# Variants of a minibinder against a cellobiose-specific IIB component-like protein

The target is a bacterial PTS system, cellobiose-specific IIB component-like protein.

Target sequence: MNILLVCGAGMSTSMLVQRIEKYAKSKNINATIEAIAETRLSEVIDRFDVVLLAPQSRFNKKRLEEITKPKGIPIEIINTIDYGTMNGEKVLQLAINAFNNKSSI

Starting binder sequence: SIAESIFRELLAEGDPRDLRDYASDMGFLHGYYKKEHPGDRANIRLLRDIHVHAVAAYAELIRRLN

Folding the sequences together gives this model.
């Protein structure tokens, strides 16, 4: 499962990416995560199964859905507390839930 | 506390650009969360405490590099 984390310029996502990768590895979950700036979404989106949006960019969700919906790729906003505490487990679980709900619907 | 645990991990990170960006992010998220969820005082305080600790960790990391 390939996870794309969309963030704005100057946002600190590298530490959250590391926490998600560490948790996935500890549970033998096959997940790859990459963080990109919002402006690059259309360039890379086809390589990913799920998009997570940083809470600071939450107002951009509808615009970004114009890119993700036609490709059938779910996009979800990361809970502010989980993002702020760098909760890799809950953020990974959000991605898994989004991916599984796409498959069910 | 969760904020104190984050402070220790942020210092171990060692990259001042990441820490500066995280501290800035937490200031914004604290203000946003307080405005949008004013009744959730525990989480408002948690985000504020994380922001304060992130700023302190950044200042300490810069001091070590100088």
């Amino acid at each position: 499962m390939n996870i794309l984390l969309v963030c704005g310029a100057g946002m600190s996502t590298s530490m959250l990416v590391q926490r998600i990768e560490k948790y996935a590895k500890s549970k033998n979950i096959n997940a790859t995560i990459e963080a990109i700036a919002e402006t690059r979404l259309s360039e890379v989106i086809d390589r990913f199964d799920v998009v997570l949006l940083a809470p600071q960019s939450r107002f951009n969700k509808k615009r970004l859905e114009e890119i993700t919906k036609p490709k059938g790729i779910p996009i979800e906003i990361i809970n502010t507390i989980d993002y702020g505490t760098m909760n890799g487990e809950k953020v990974l679980q959000l991605a898994i839930n989004a991916f599984n709900n796409k498959s069910s619907i | 506390s969760i904020a104190e645990s984050i402070f220790r991990e942020l210092l171990a990170e060692g990259d001042p650009r990441d820490l500066r960006d995280y501290a800035s992010d937490m200031g914004f998220l604290h203000g946003y969360y307080k405005k949008e969820h004013p009744g959730d005082r525990a989480n408002i305080r948690l985000l504020r405490d994380i922001h304060v600790h992130a700023v302190a960790a950044y200042a300490e990391l810069i001091r070590r590099l100088n």

All structures and outcomes here are predicted by a model, and none has been measured in the laboratory.

1. The first step makes three changes to the binder: E13->A in helix 1, and L29->Y and Y32->F in helix 2. E13 rests against the target's M15, L29 touches its Q56, T80 and Y83, and Y32 hydrogen-bonds to its R58. The variant is predicted to bind worse, so the start remains the parent sequence. Y29 adds contacts, but A13 has no steady partner and F32 only grazes target F59. Losing the hydroxyl that engaged R58 may contribute, though the effects cannot be separated.

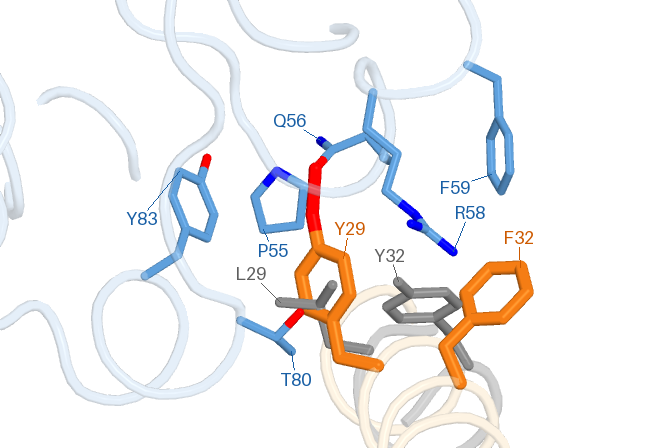
L29->Y and Y32->F near target Q56, R58, F59 and Y83, with old side chains gray, new ones orange and target residues blue. Here and below, any dashes link polar atoms that lie close in one sampled model; the text follows the consensus of the predictions, so the two can differ.

2. Next come E9->S, D25->M and L47->F, in helices 1, 2 and 3 respectively. E9 forms a salt bridge with target R19, D25 hydrogen-bonds to the backbone of target S12, and L47 touches target I81. This combination ranks lower and is dropped. F47 also reaches target T80, but S9 makes only a hydrogen bond to R19, and M25 merely leans on S12. Giving up two carboxylates with polar partners is a plausible cost.

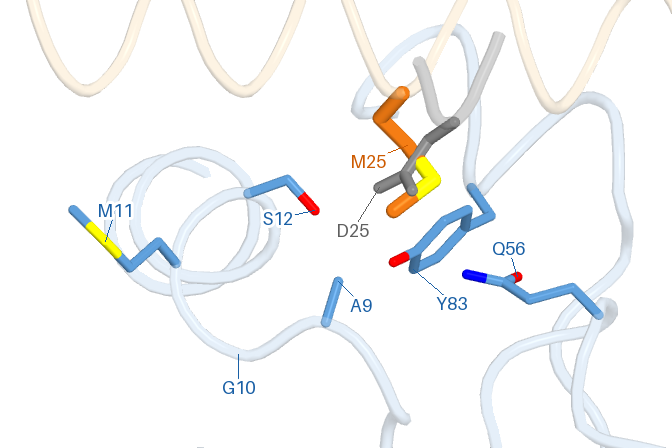
D25->M beside target M11, S12 and Q56.

3. This step combines Y22->H and Y32->D in helix 2 with N43->M in helix 3. Y22 lies against the target's M15 and M86 and hydrogen-bonds to its G84 backbone, while Y32 engages target R58 and N43 meets target I81. The result is a poorer predicted binder, and we keep the parent sequence. The variant cannot be placed reliably on the target, so blaming the loss of the well-connected Y22 is only a guess.

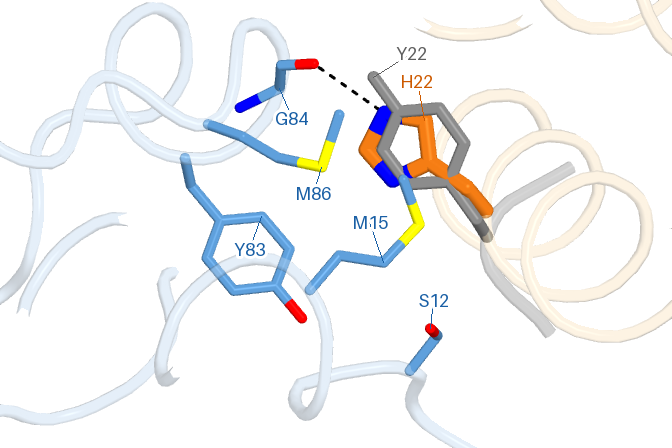
Y22->H with target M15, G84 and M86.

4. F28->T replaces a helix 2 ring that lies against target Q56. Predicted binding is about the same, and the change is not kept. T28 has no lasting contact, while binder E36 gains a salt bridge to target R58. Either the ring contributes little or the new charge pair offsets its loss.

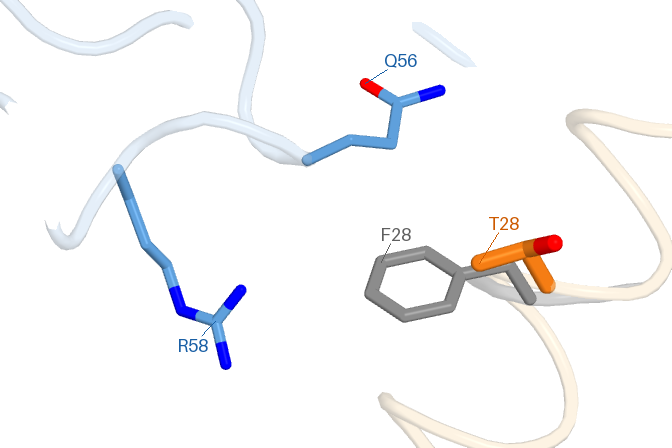
F28->T near target Q56 and R58.

5. Now helix 2 takes D21->Q, M26->Q and L29->Q. On the target, D21 touches S12, M26 covers Y83 and G84, and L29 meets Q56, T80 and Y83. The variant ranks lower and is set aside. Q21 still touches S12 and Q29 hydrogen-bonds to Q56, but Q26 only brushes G84. The surface around Y83 probably prefers nonpolar side chains to amides, which are costly to take out of water.

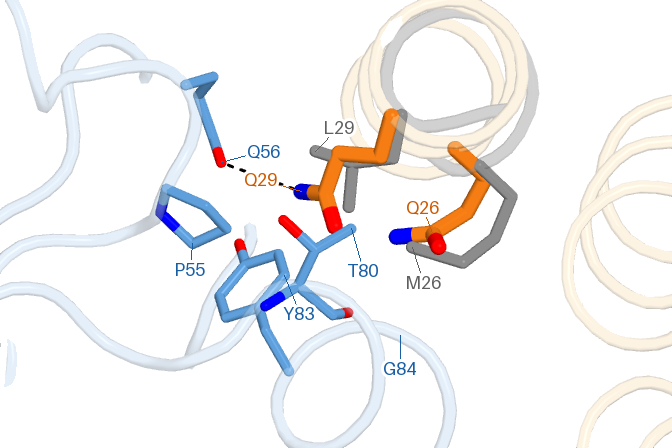
L29->Q and M26->Q with target Q56, T80, Y83 and G84.

6. D18->P, early in helix 2, replaces a residue that hydrogen-bonds to target S14 and touches target M15. The ranking hardly moves, so D18 stays. Proline keeps the M15 contact without the hydrogen bond, which suggests that bond is dispensable here. Proline is also often tolerated in the first turn of a helix.

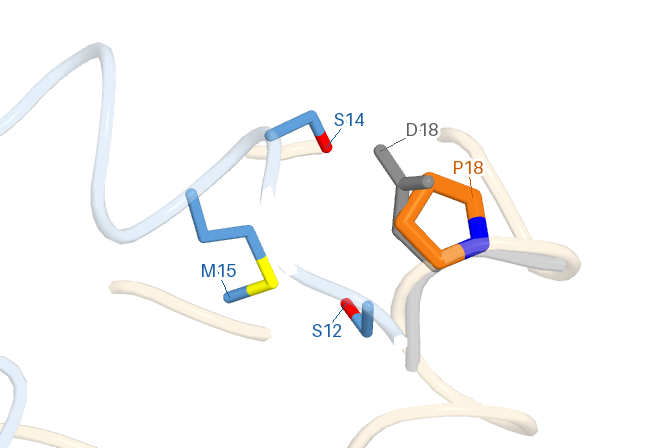
D18->P beside target S12, S14 and M15.

7. Here the changes are E9->D, F28->W and, in helix 3, L46->W. E9 pairs with target R19, F28 touches target Q56, and L46 just reaches target I81 and T85. The variant is predicted to bind far worse and is discarded. No dependable bound structure emerges to explain why. Aspartate may be too short for R19, or the tryptophans too bulky for their sites.

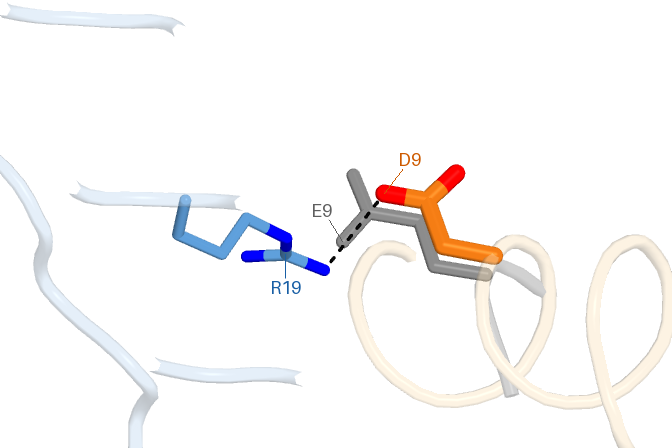
E9->D with target R19.

8. We turn to E13->R, D18->E and Y32->E. Both E13 and D18 touch target M15, D18 also bonds to target S14, and Y32 bonds to target R58. This variant ranks higher and becomes the parent sequence. R13 keeps the M15 contact and hydrogen-bonds to target S14 and Q18, and E18 also bonds to S14. Binder E32 and E36 both form salt bridges with R58. Arginine's reach and better charge pairing probably help, but no single change can take the credit.

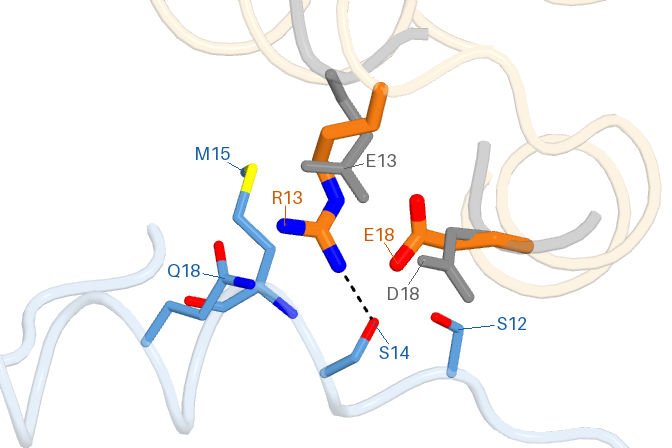
D18->E and E13->R near target S14, M15 and Q18.

9. D25->H alters a residue that, in the current parent sequence, lies against M11 in a target loop. The two designs rank about equally, and aspartate is retained. H25 touches target Q56 and hydrogen-bonds to it, so a negative charge does not appear essential here when another polar group can find a partner.

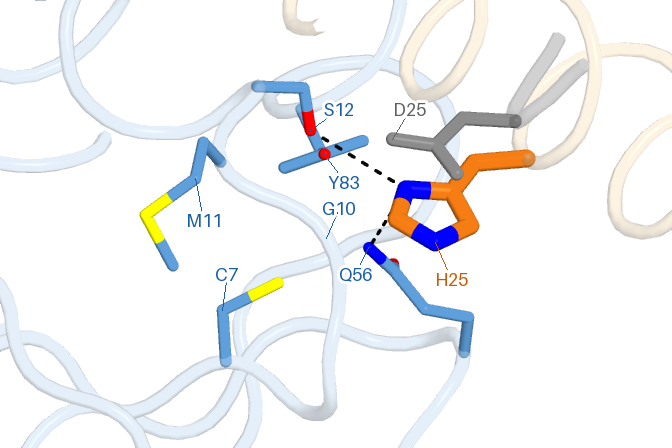
D25->H among target M11, S12, Q56 and Y83.

10. This step brings E9->Y, M26->N and N43->W. On the target, E9 touches M15 and pairs with R19, M26 covers Y83 and G84, and N43 meets I81. We get a far poorer predicted binder, which is not carried forward. Its placement is too uncertain for contacts to be read. Removing a charge, shortening a nonpolar side chain to an amide and adding a large ring could each do harm.

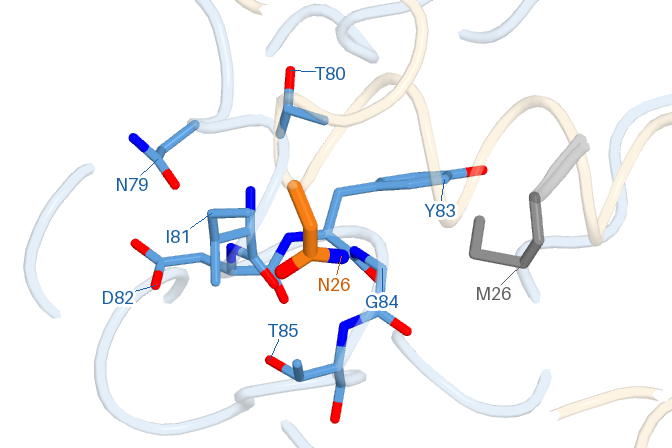
M26->N, with the variant laid onto the parent sequence's pose, near target Y83, G84 and T85.

11. I50->L changes a helix 3 residue that rests on target T85. The variant is predicted to bind better and takes over as the parent sequence. L50 sits against target G84 instead, while binder L47 reaches target T80 and binder D25 gains a hydrogen bond to target Q56. Glycine has no side chain, and leucine, branching farther out than isoleucine, may fit that exposed stretch of helix more closely.

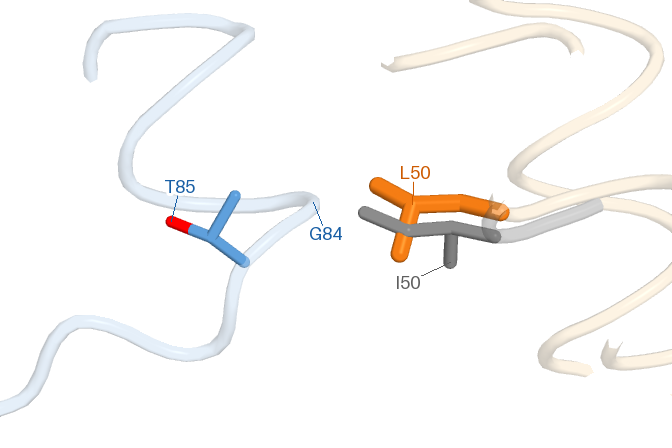
I50->L beside target G84 and T85.

12. Next are D25->N, E32->D and L46->F. D25 hydrogen-bonds to the target's S12 backbone and Q56, E32 pairs with its R58, and L46 skims its I81 and T85. The variant ranks lower, leaving the parent sequence in place. D32 keeps the salt bridge and F46 rests on T85, while N25 holds Q56 and touches target M11 but loses the S12 bond. Binder M26, L47 and L50 also lose contact with target Y83, T80 and G84 respectively, so looser packing may be the cause.

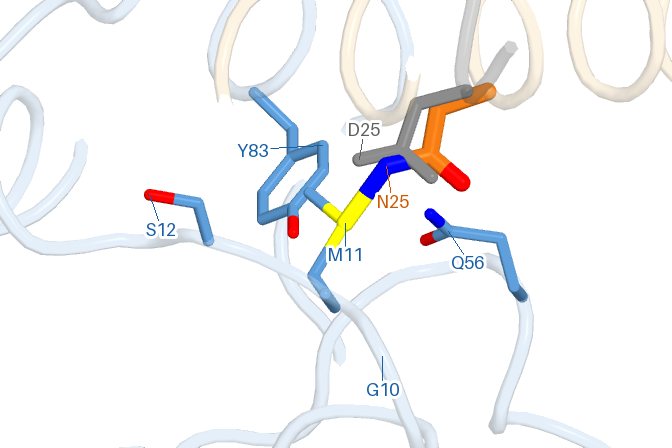
D25->N near target M11, S12 and Q56.

13. F7->A removes a helix 1 ring that has no consistent contact with the target. The result is a better predicted binder, and it becomes the parent sequence. A7 has no steady target partner either, so the contacts do not explain the gain. An effect on how the binder's own helices settle together is one possibility.

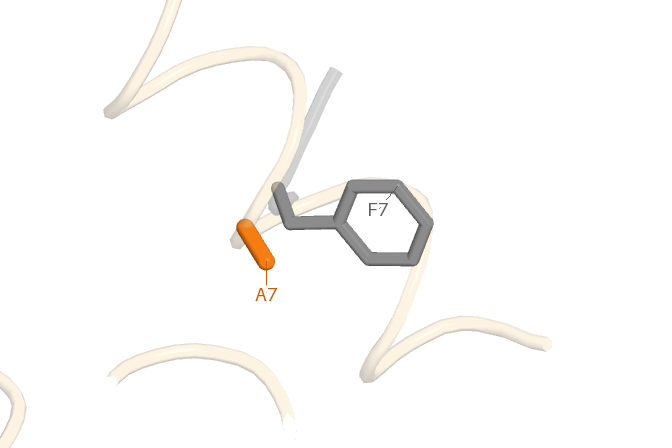
F7->A, with no target residue close enough to be drawn.

14. L10->M exchanges a helix 1 side chain that lies against target M15. Predicted binding is essentially unchanged, and leucine stays. M10 touches the same residue, which suggests that either of these similarly sized nonpolar side chains can cover it.

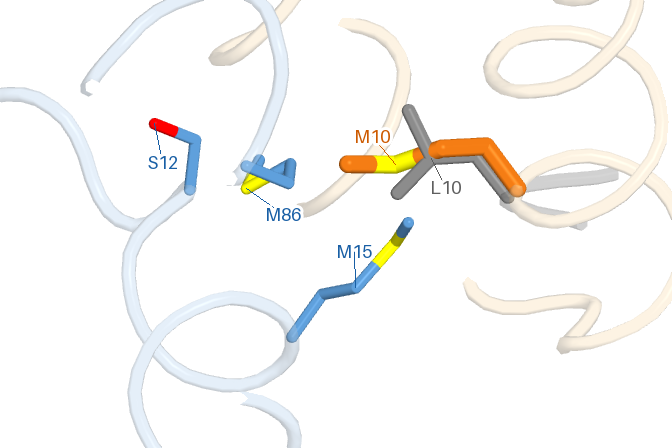
L10->M with target S12, M15 and M86.

15. Now we have D25->S, L29->T and N43->Y. On the target, D25 hydrogen-bonds to S12 and Q56, L29 nestles among P55, Q56, T80 and Y83, and N43 touches I81. This set ranks far lower and is dropped. Y43 still meets I81, but S25 and T29 are left with only hydrogen bonds to Q56. The smaller residues probably leave S12 unpartnered and the leucine's site underfilled, although neither effect is isolated.

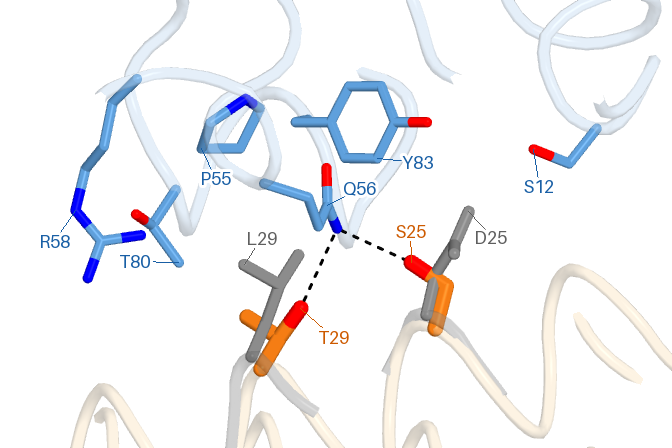
L29->T and D25->S among target S12, P55, Q56, T80 and Y83.

16. L46->V shortens a helix 3 residue in marginal contact with target I81 and T85. It ranks level with the parent sequence and is not adopted. V46 only grazes T85, and a few contacts gained elsewhere make no evident difference. The position seems to lie at the rim of the interface.

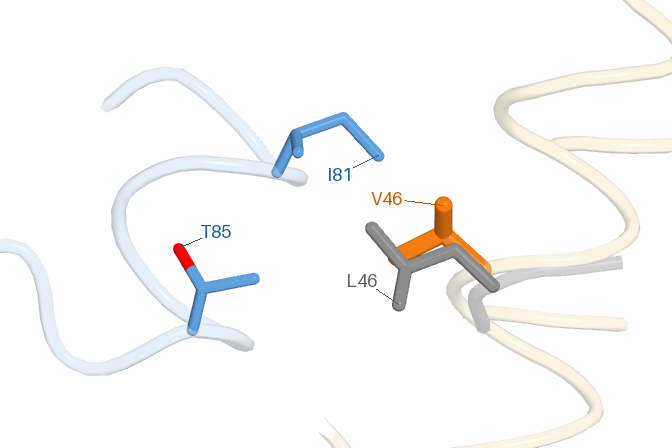
L46->V near target I81 and T85.

17. I6->L alters a helix 1 residue that sits against target T85. The variant is predicted to bind about as well, so the parent sequence stands. L6 keeps the contact, suggesting that the position of the branch matters little here.

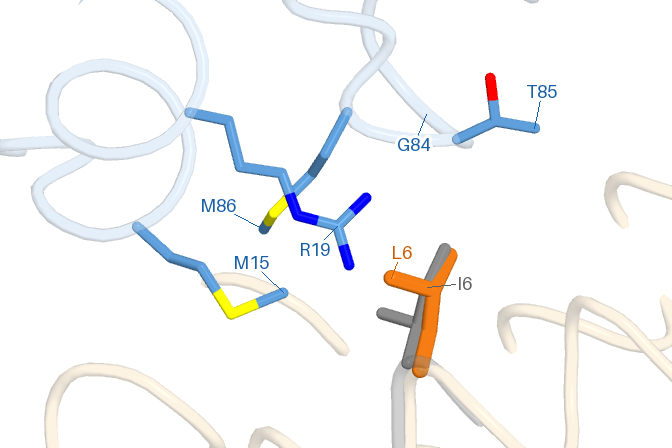
I6->L with target M15, T85 and M86.

18. I6->V trims the same isoleucine, which rests on target T85, by one carbon. This gives a comparable predicted binder, and isoleucine remains. V6 still reaches T85, so the site appears to accept several aliphatic shapes.

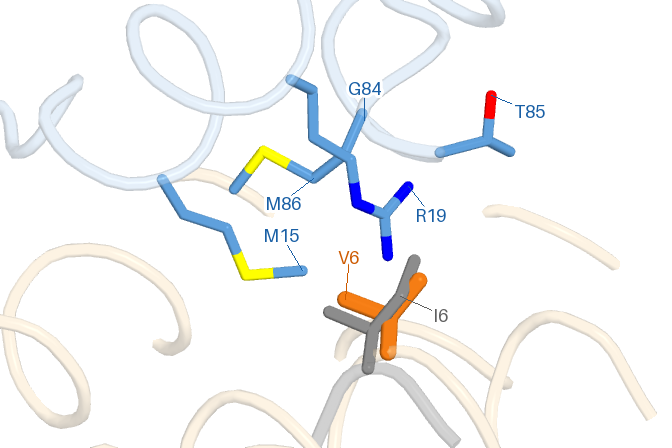
I6->V with target M15, T85 and M86.

The best design overall is the one from step 13. It carries F7->A, E13->R, D18->E, Y32->E and I50->L, ranks far higher than the start, and has a confidently predicted interface.

Final binder sequence: SIAESIARELLARGDPRELRDYASDMGFLHGEYKKEHPGDRANIRLLRDLHVHAVAAYAELIRRLN

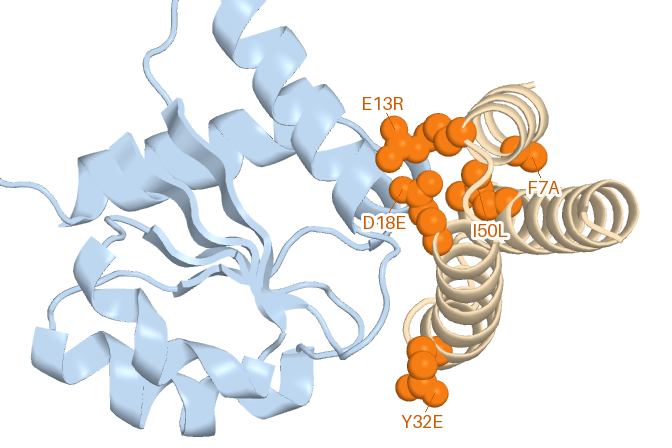
The whole final complex, with the target pale blue, the binder pale orange and the side chains that differ from the start as orange spheres.

For this target, the predictions favor a largely nonpolar face laid over its residues T80 to M86. Binder helix 2 supplies Y22, which also bonds to the target's G84 backbone, along with M26, L29 and Y33. Helix 3 adds L47 and L50, where leucine ranks above isoleucine. In helix 1, position 6 takes isoleucine, leucine or valine against target T85, position 10 takes leucine or methionine against target M15, and position 7 does better with alanine than phenylalanine.

Around that face, the predictions favor matched polar groups: binder E9 opposite target R19, binder E32 and E36 opposite target R58, and binder R13 reaching target Q18. Binder position 25 suits aspartate or histidine near target Q56.

They argue against polar replacements for binder M26 and L29, against giving up E9 or Y22, and against large rings at positions 43 and 46. Each of these warnings rests on changes made in combination, so it is less certain than the preferences for L50 and A7.